A minibinder against a bacterial DUF3168 domain-containing protein

Target, a bacterial DUF3168 domain-containing protein: MPAPNLAELYQTLRTAILGNAGVVALLSSNTAVYQEVSAVVRIEPPAVFLRIVAENAQTQITALGKWRPALRLTIVAQSADRCRAIEAALQAVLDIPRTVGSPLTGATLRIESLEQVDAIEGGSFLSADQSTVTTLETIWNCSVRAV

Starting binder: EIHYGFLILVQRARAAGVTPEEFARIDALFARRPEIYAEFLRRFRRPSDSEEAERRQGRRALRFARRELRRQ

Backbone model:
């Protein structure tokens, strides 16, 4: 089976998130979804950081051409309540069992299912301007098929 | 605004003992001395390999940030 296109998967997910007005209204800007591995000097919360855990996905590719990456969506916001509001908005966009059809399709891949399986509350910290920063790490199982 | 590169590495290290106030002082250092933050990112922001490697990288990054803070 061909290797999965991780850049396309990232862009497919990012486009879906930033295309939803409910999510964007809760973020600091309409660009505030970032790859976790990208260098970002400073960010304005609230924001979401996305990591695709590819090594687990590679070991789970089936004979049917399906691929099952894990996703880590880290929410950074001013409070735990804001993190939970953003989490709920992401669930509304990304929970495939709640969406009829497959709205999460790239040029060469289709996300067939996406389900949050964990949420890990991070600590609260102070920024240099004394404002509170809190994180929520959400873990998602994803099923992707080449098309 | 906040320096996310520092925040994520503290989380990866699962660093007991980093207080909100210490975090704020390092965040302020990076704002005052952006060349130190650039060096921090150059040294410690890498693609994730494994959970153990992430924790070790986070601990090394925290030691660097604490040392730079003490030099102030």
């Amino acid at each position: 089976m061909p290797a999965p296109n991780l850049a396309e998967l990232y862009q497919t997910l990012r486009t879906a998130i930033l295309g939803n007005a409910g999510v964007v209204a809760l973020l600091s800007s309409n660009t505030a979804v970032y790859q976790e591995v990208s260098a970002v000097v400073r960010i304005e919360p609230p924001a979401v950081f996305l990591r695709i855990v590819a090594e687990n996905a590679q070991t789970q590719i089936t004979a049917l051409g399906k691929w099952r990456p894990a996703l880590r969506l880290t929410i950074v916001a001013q409070s735990a309540d804001r993190c939970r509001a953003i989490e709920a908005a992401l669930q509304a966009v990304l929970d495939i069992p709640r969406t009829v059809g497959s709205p999460l399709t790239g040029a060469t891949l289709r996300i067939e299912s996406l389900e949050q399986v964990d949420a890990i509350e991070g600590g609260s910290f102070l920024s240099a301007d004394q404002s509170t920063v809190t994180t929520l790490e959400t873990i998602w199982n994803c099923s992707v098929r080449a098309v | 605004e906040i320096h996310y590169g520092f925040l994520i590495l503290v989380q990866r290290a699962r660093a007991a003992g980093v207080t909100p106030e210490e975090f704020a002082r390092i965040d302020a250092l990076f704002a005052r001395r952006p060349e130190i933050y650039a060096e921090f990112l150059r040294r410690f922001r890498r693609p994730s390999d494994s959970e153990e490697a992430e924790r070790r990288q986070g601990r090394r990054a925290l030691r660097f940030a604490r040392r730079e803070l003490r030099r102030q």

All structures and binding effects described here were computed, and none was measured.

In the first round, binder Ile8 was changed to Leu, and predicted affinity stayed about the same. Both side chains, on the binder's first helix, lay against target Glu36, so the two isomers seemed to do similar work. The starting sequence remained the working design.

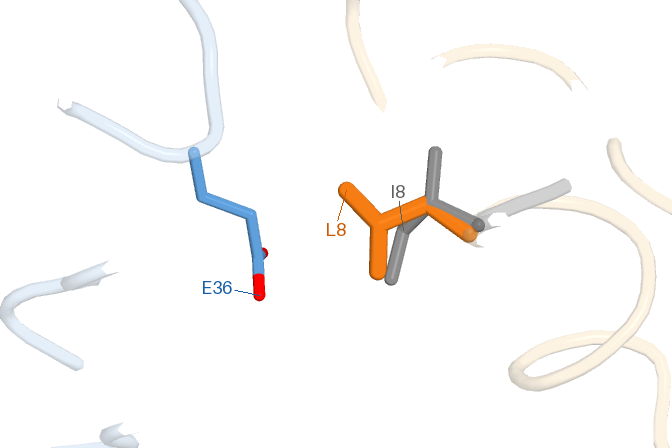
Ile8 to Leu beside target Glu36, with the old side chain gray, the new one orange and target residues blue. Here and below, any dashes link polar atoms that lie close in one sampled model; the text counts only contacts that most of the models share.

Swapping Leu7 to Phe gave a much better predicted binder. From the first helix, Leu7 had touched the target's strands at Val76, Phe125 and Thr135. Phe kept these partners and reached Val133 and Thr134, while binder Gln11 gained contact with target Phe125 and a hydrogen bond to the Gly123 backbone. The broad ring probably covered this largely nonpolar patch more fully. Phe7 entered the working design.

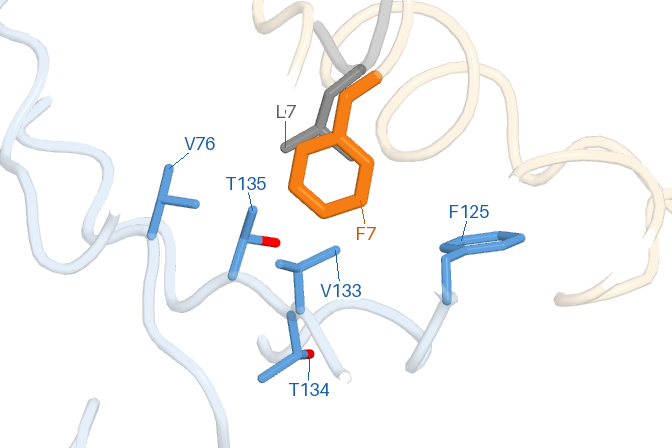
Leu7 to Phe, with target Val76, Phe125, Val133, Thr134 and Thr135.

With Tyr4 changed to Ala, predicted affinity fell. The tyrosine, early in the first helix, had spanned target Glu36, Phe49 and Val76, whereas alanine touched only Ile43 and Phe49. Binder Ile8 picked up Phe49, but Phe7 lost Thr134 and Gln11 lost Gly123. A methyl group apparently could not replace the ring or hold its neighbors in place, so Tyr4 stayed.

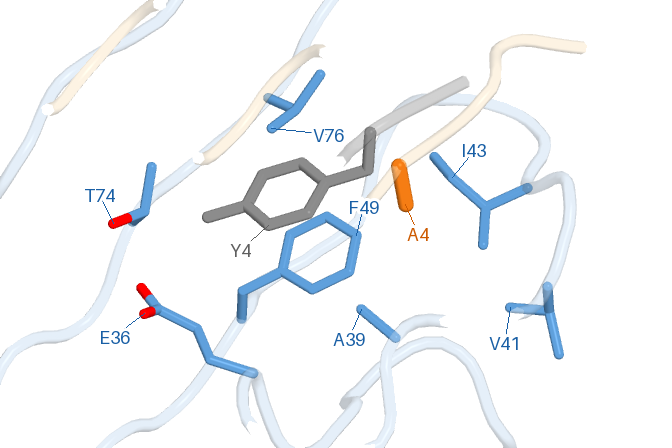
Tyr4 to Ala, with target residues including Glu36, Ile43, Phe49 and Val76.

Next came Phe23 to Val, a far poorer predicted binder. Phe23, on the second helix, had rested against target Phe125, and with valine the binder could no longer be placed reliably on the target. The short, branched side chain may have failed to reach its partner or to support the binder's own fold. The swap was dropped.

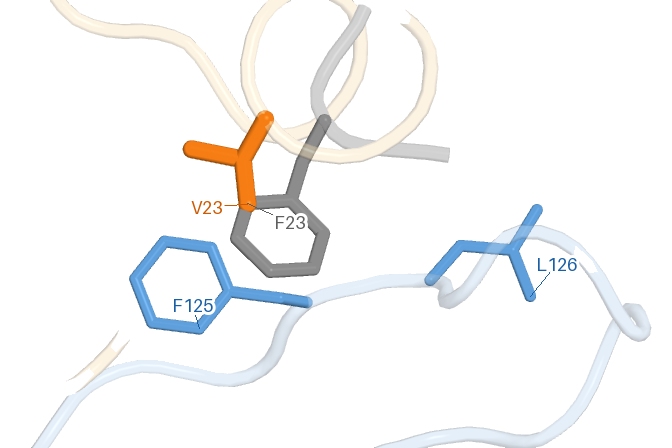
Phe23 to Val, with target Phe125 and Leu126.

Changing Val18 to Tyr lowered predicted affinity sharply. Val18 sat in the loop between the first two helices and also touched target Phe125. The variant had no dependable modelled arrangement, so crowding by the larger ring was only a plausible explanation. Val18 was retained.

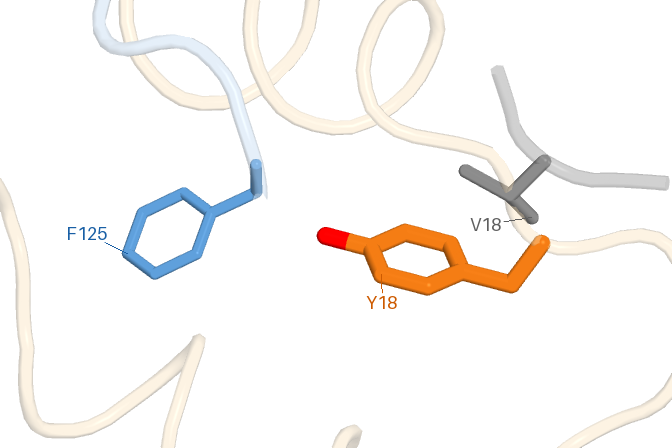
Val18 to Tyr beside target Phe125.

Phe7 to Ser produced a much poorer predicted binder, whose position on the target was uncertain. A small polar side chain presumably left bare the patch around target Val76, Phe125 and Val133 that the ring had covered. The working design kept Phe7.

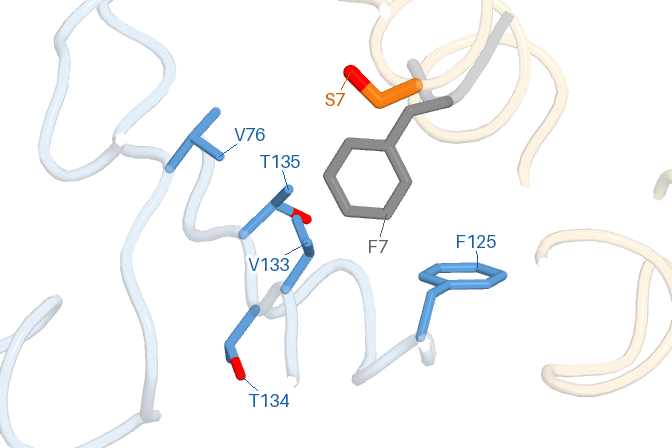
Phe7 to Ser, with target Val76, Phe125, Val133, Thr134 and Thr135.

The following round combined Ile2 to Ala with Arg45 to Gly, and predicted affinity fell steeply. Ile2, in the binder's opening loop, had lain against target Ile43, Pro45 and Val133 and shared a backbone hydrogen bond with Ile43. Binder Arg45, in a later loop, had no consistent partner on the target. No trustworthy complex emerged. Loss of the isoleucine's nonpolar bulk was the likelier cause, although the pairing could not establish that. Neither swap was kept.

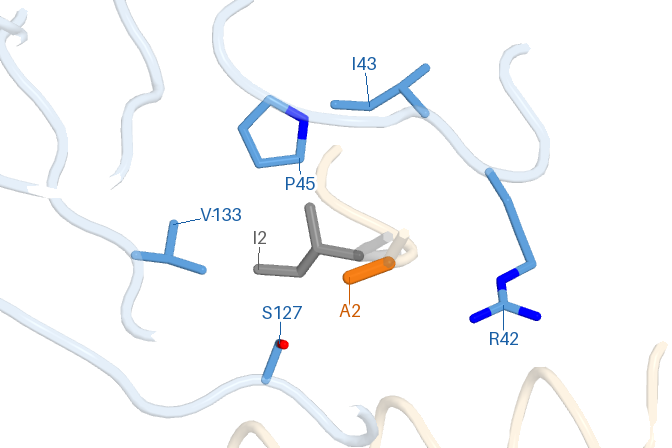
Ile2 to Ala, with target Arg42, Ile43, Pro45, Ser127 and Val133.

Glu21 to Asp together with Tyr37 to Phe also made a far poorer predicted binder. On the second helix, either acid only grazed target Leu126, and on the third, either ring met target Val41. These unchanged contacts explained neither the fall nor which swap caused it, and both were discarded.

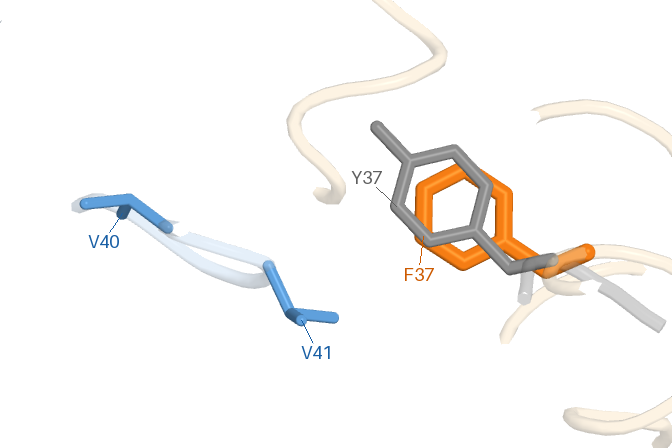
Tyr37 to Phe, with target Val40 and Val41.

When Glu1 was changed to Asn, predicted affinity dropped a long way. Asparagine still lay along the target loop of Arg42, Ile43 and Glu44, but, being neutral, it lacked the glutamate's salt bridge to Arg42. It was also shorter, and the round could not separate the effect of charge from that of shape. Glu1 remained.

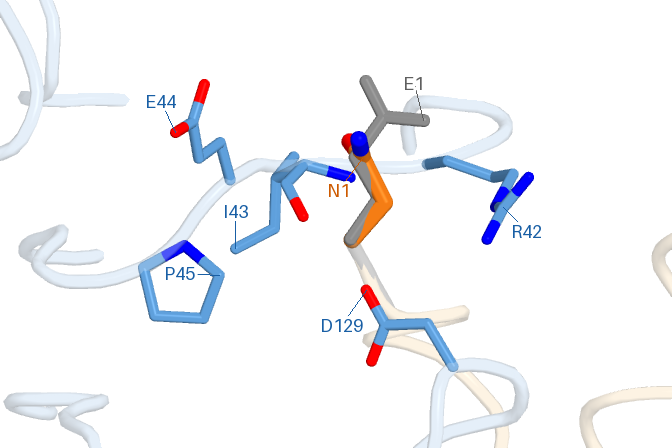
Glu1 to Asn, with target Arg42, Ile43, Glu44, Pro45 and Asp129.

Leu9 to Arg raised predicted affinity. Neither side chain at this first-helix position made lasting contact with the target. Elsewhere, binder Pro47 came to touch target Val37 and Arg51, and binder Arg12 lost contact with target Arg72, a residue of like charge. The benefit was therefore probably indirect, perhaps a small shift in how the binder sat. Arg9 joined the working design.

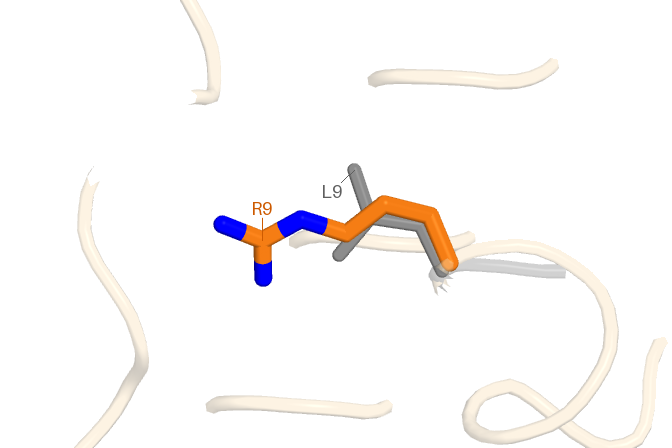
Leu9 to Arg, with no target residue near enough to be drawn.

Replacing Thr19 with Phe gave a much poorer predicted binder. From the loop after the first helix, the ring merely brushed target Phe125, as threonine had. Binder Tyr4 lost target Glu36 and binder Asp27 lost Ser127, while Ile2 gained Ser127 and Arg12 gained Arg72 and a hydrogen bond to Thr74. These mixed changes offered no clear cause. Threonine often caps the start of a helix, a role phenylalanine might have disrupted. Thr19 stayed.

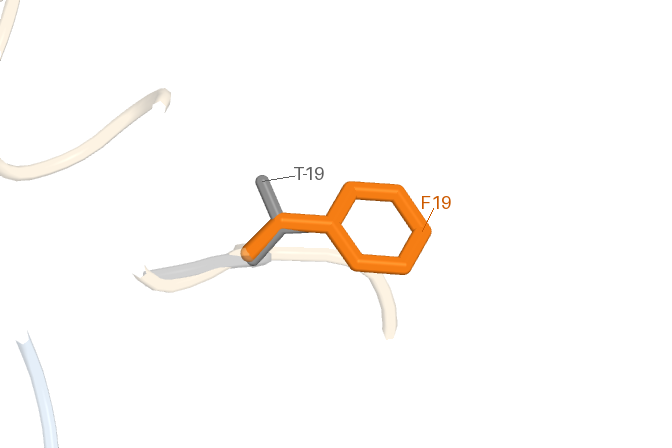
Thr19 to Phe, with no target residue within drawing range.

Predicted affinity fell heavily with Phe7 changed to Asn, and the modelling found no convincing way to seat the binder. Although larger than serine, the polar amide seemed no more able to replace a ring against target Val76, Phe125 and Val133. The swap was set aside.

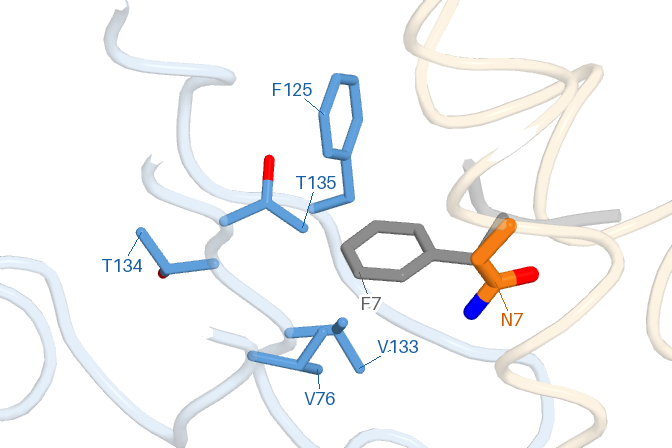
Phe7 to Asn, with target Val76, Phe125, Val133, Thr134 and Thr135.

Tyr4 to His, paired with Ala28 to Leu, yielded a far poorer predicted binder with no reliable placement. Histidine offered a smaller, more polar ring where tyrosine had met target Glu36, Phe49 and Val76. On the second helix, leucine added bulk where alanine had sat against target Ala128. Either could have been responsible, and neither was carried forward.

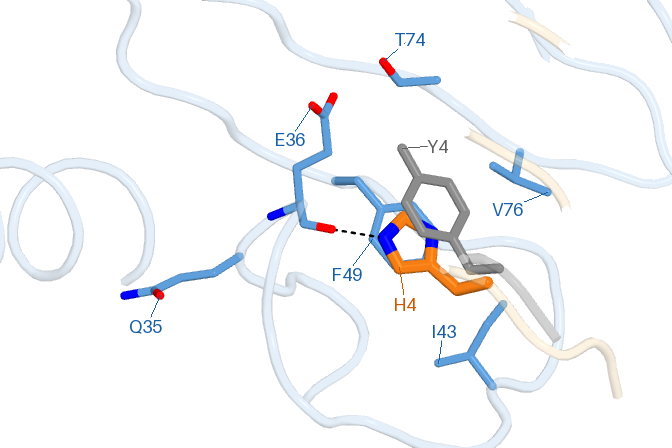
Tyr4 to His, with target residues including Glu36, Phe49 and Val76.

Glu1 to Met, made along with Arg45 to Gly, gave a better predicted binder. Methionine kept the contacts with target Arg42, Ile43 and Glu44 and the backbone hydrogen bond to Glu44. It gave up the salt bridge to Arg42 but removed a negative charge from beside Glu44. Binder Arg12 gained a hydrogen bond to target Thr74, while Gly45, like the arginine, had no regular target contact. Neither swap could be credited alone. Still, the salt bridge was evidently dispensable here, so asparagine may have suffered from its short, polar side chain. That Gly45 was tolerated also pointed to Ala2 as the earlier liability. Both swaps entered the working design.

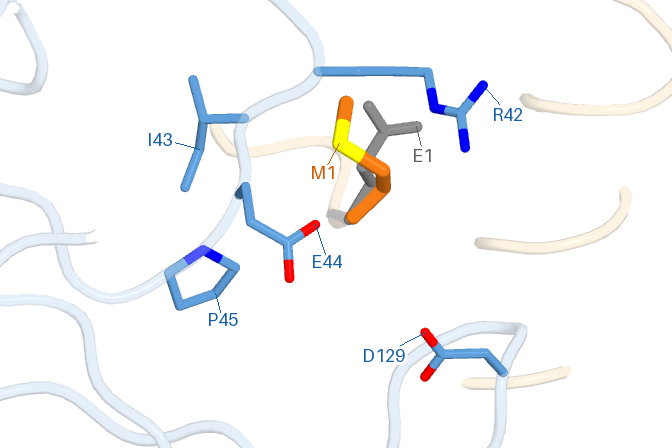
Glu1 to Met, with target Arg42, Ile43, Glu44, Pro45 and Asp129.

Ile8 to Leu was then tried in this new background, and predicted affinity fell sharply. Isoleucine had been lightly touching target Glu36, Thr74, Thr135 and Glu137, whereas leucine settled against Glu36 alone. Binder Ile2 lost target Pro45, Tyr4 lost Glu36 and Arg12 lost its close packing with Glu137. The effect of this once neutral swap thus appeared to depend on the surrounding sequence. Ile8 was kept.

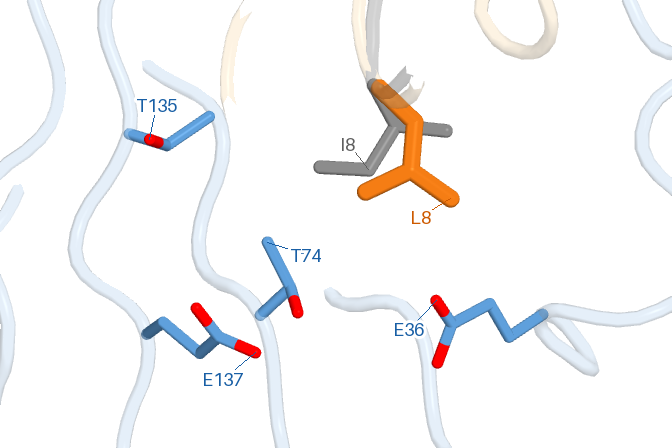
Ile8 to Leu, with target Glu36, Thr74, Thr135 and Glu137.

Changing Phe7 to Tyr made a much poorer predicted binder. Tyrosine hydrogen-bonded to the backbone of target Gly123 and Thr135, but no longer touched Val76. Binder Gln11 lost its hydrogen bond and packing with Thr135, and Tyr4 lost Glu36. The added hydroxyl seemed to win its bonds by disturbing the existing fit, and Phe7 remained.

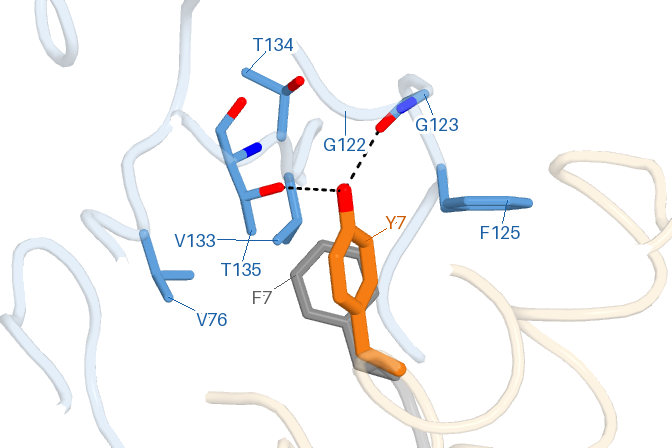
Phe7 to Tyr, with target residues including Val76, Gly123, Phe125 and Thr135.

The best design overall carried Met1, Phe7, Arg9 and Gly45. It was a far better predicted binder than the starting sequence, and its interface was modelled with confidence.

Final binder: MIHYGFFIRVQRARAAGVTPEEFARIDALFARRPEIYAEFLRRFGRPSDSEEAERRQGRRALRFARRELRRQ

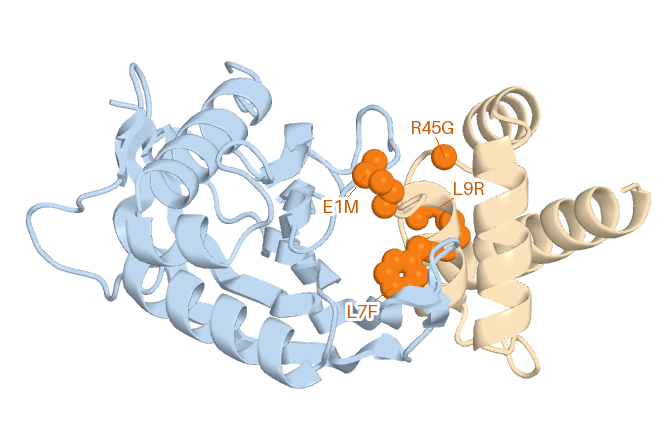
The whole final complex, with the target pale blue, the binder pale orange and side chains that differ from the start as orange spheres.

Against this target, the predictions favored nonpolar cover of the strand surface around Phe49, Val76, Phe125 and Val133. Binder position 7 did best with Phe, ahead of Leu, and position 4 did better with Tyr than Ala. Target Phe125 was best met by the aromatic Phe23 and the compact Val18. Along the target's Arg42 to Pro45 loop, the preferred design had a long, neutral Met1, tested only with Gly45, and a nonpolar Ile2. Arg9 helped without lasting target contact. Polar contacts from binder Gln11 to Gly123 and Thr135, Arg12 to Glu36, Thr74 and Glu137, and Asp27 to the Ala128 backbone completed the modelled interface, though these positions were never varied. The predictions argued against polar groups at position 7, even tyrosine's hydroxyl, against shrinking Tyr4 or Phe23, against rings at 18 or 19, against Asn at 1, and against Leu at 8 in the final background.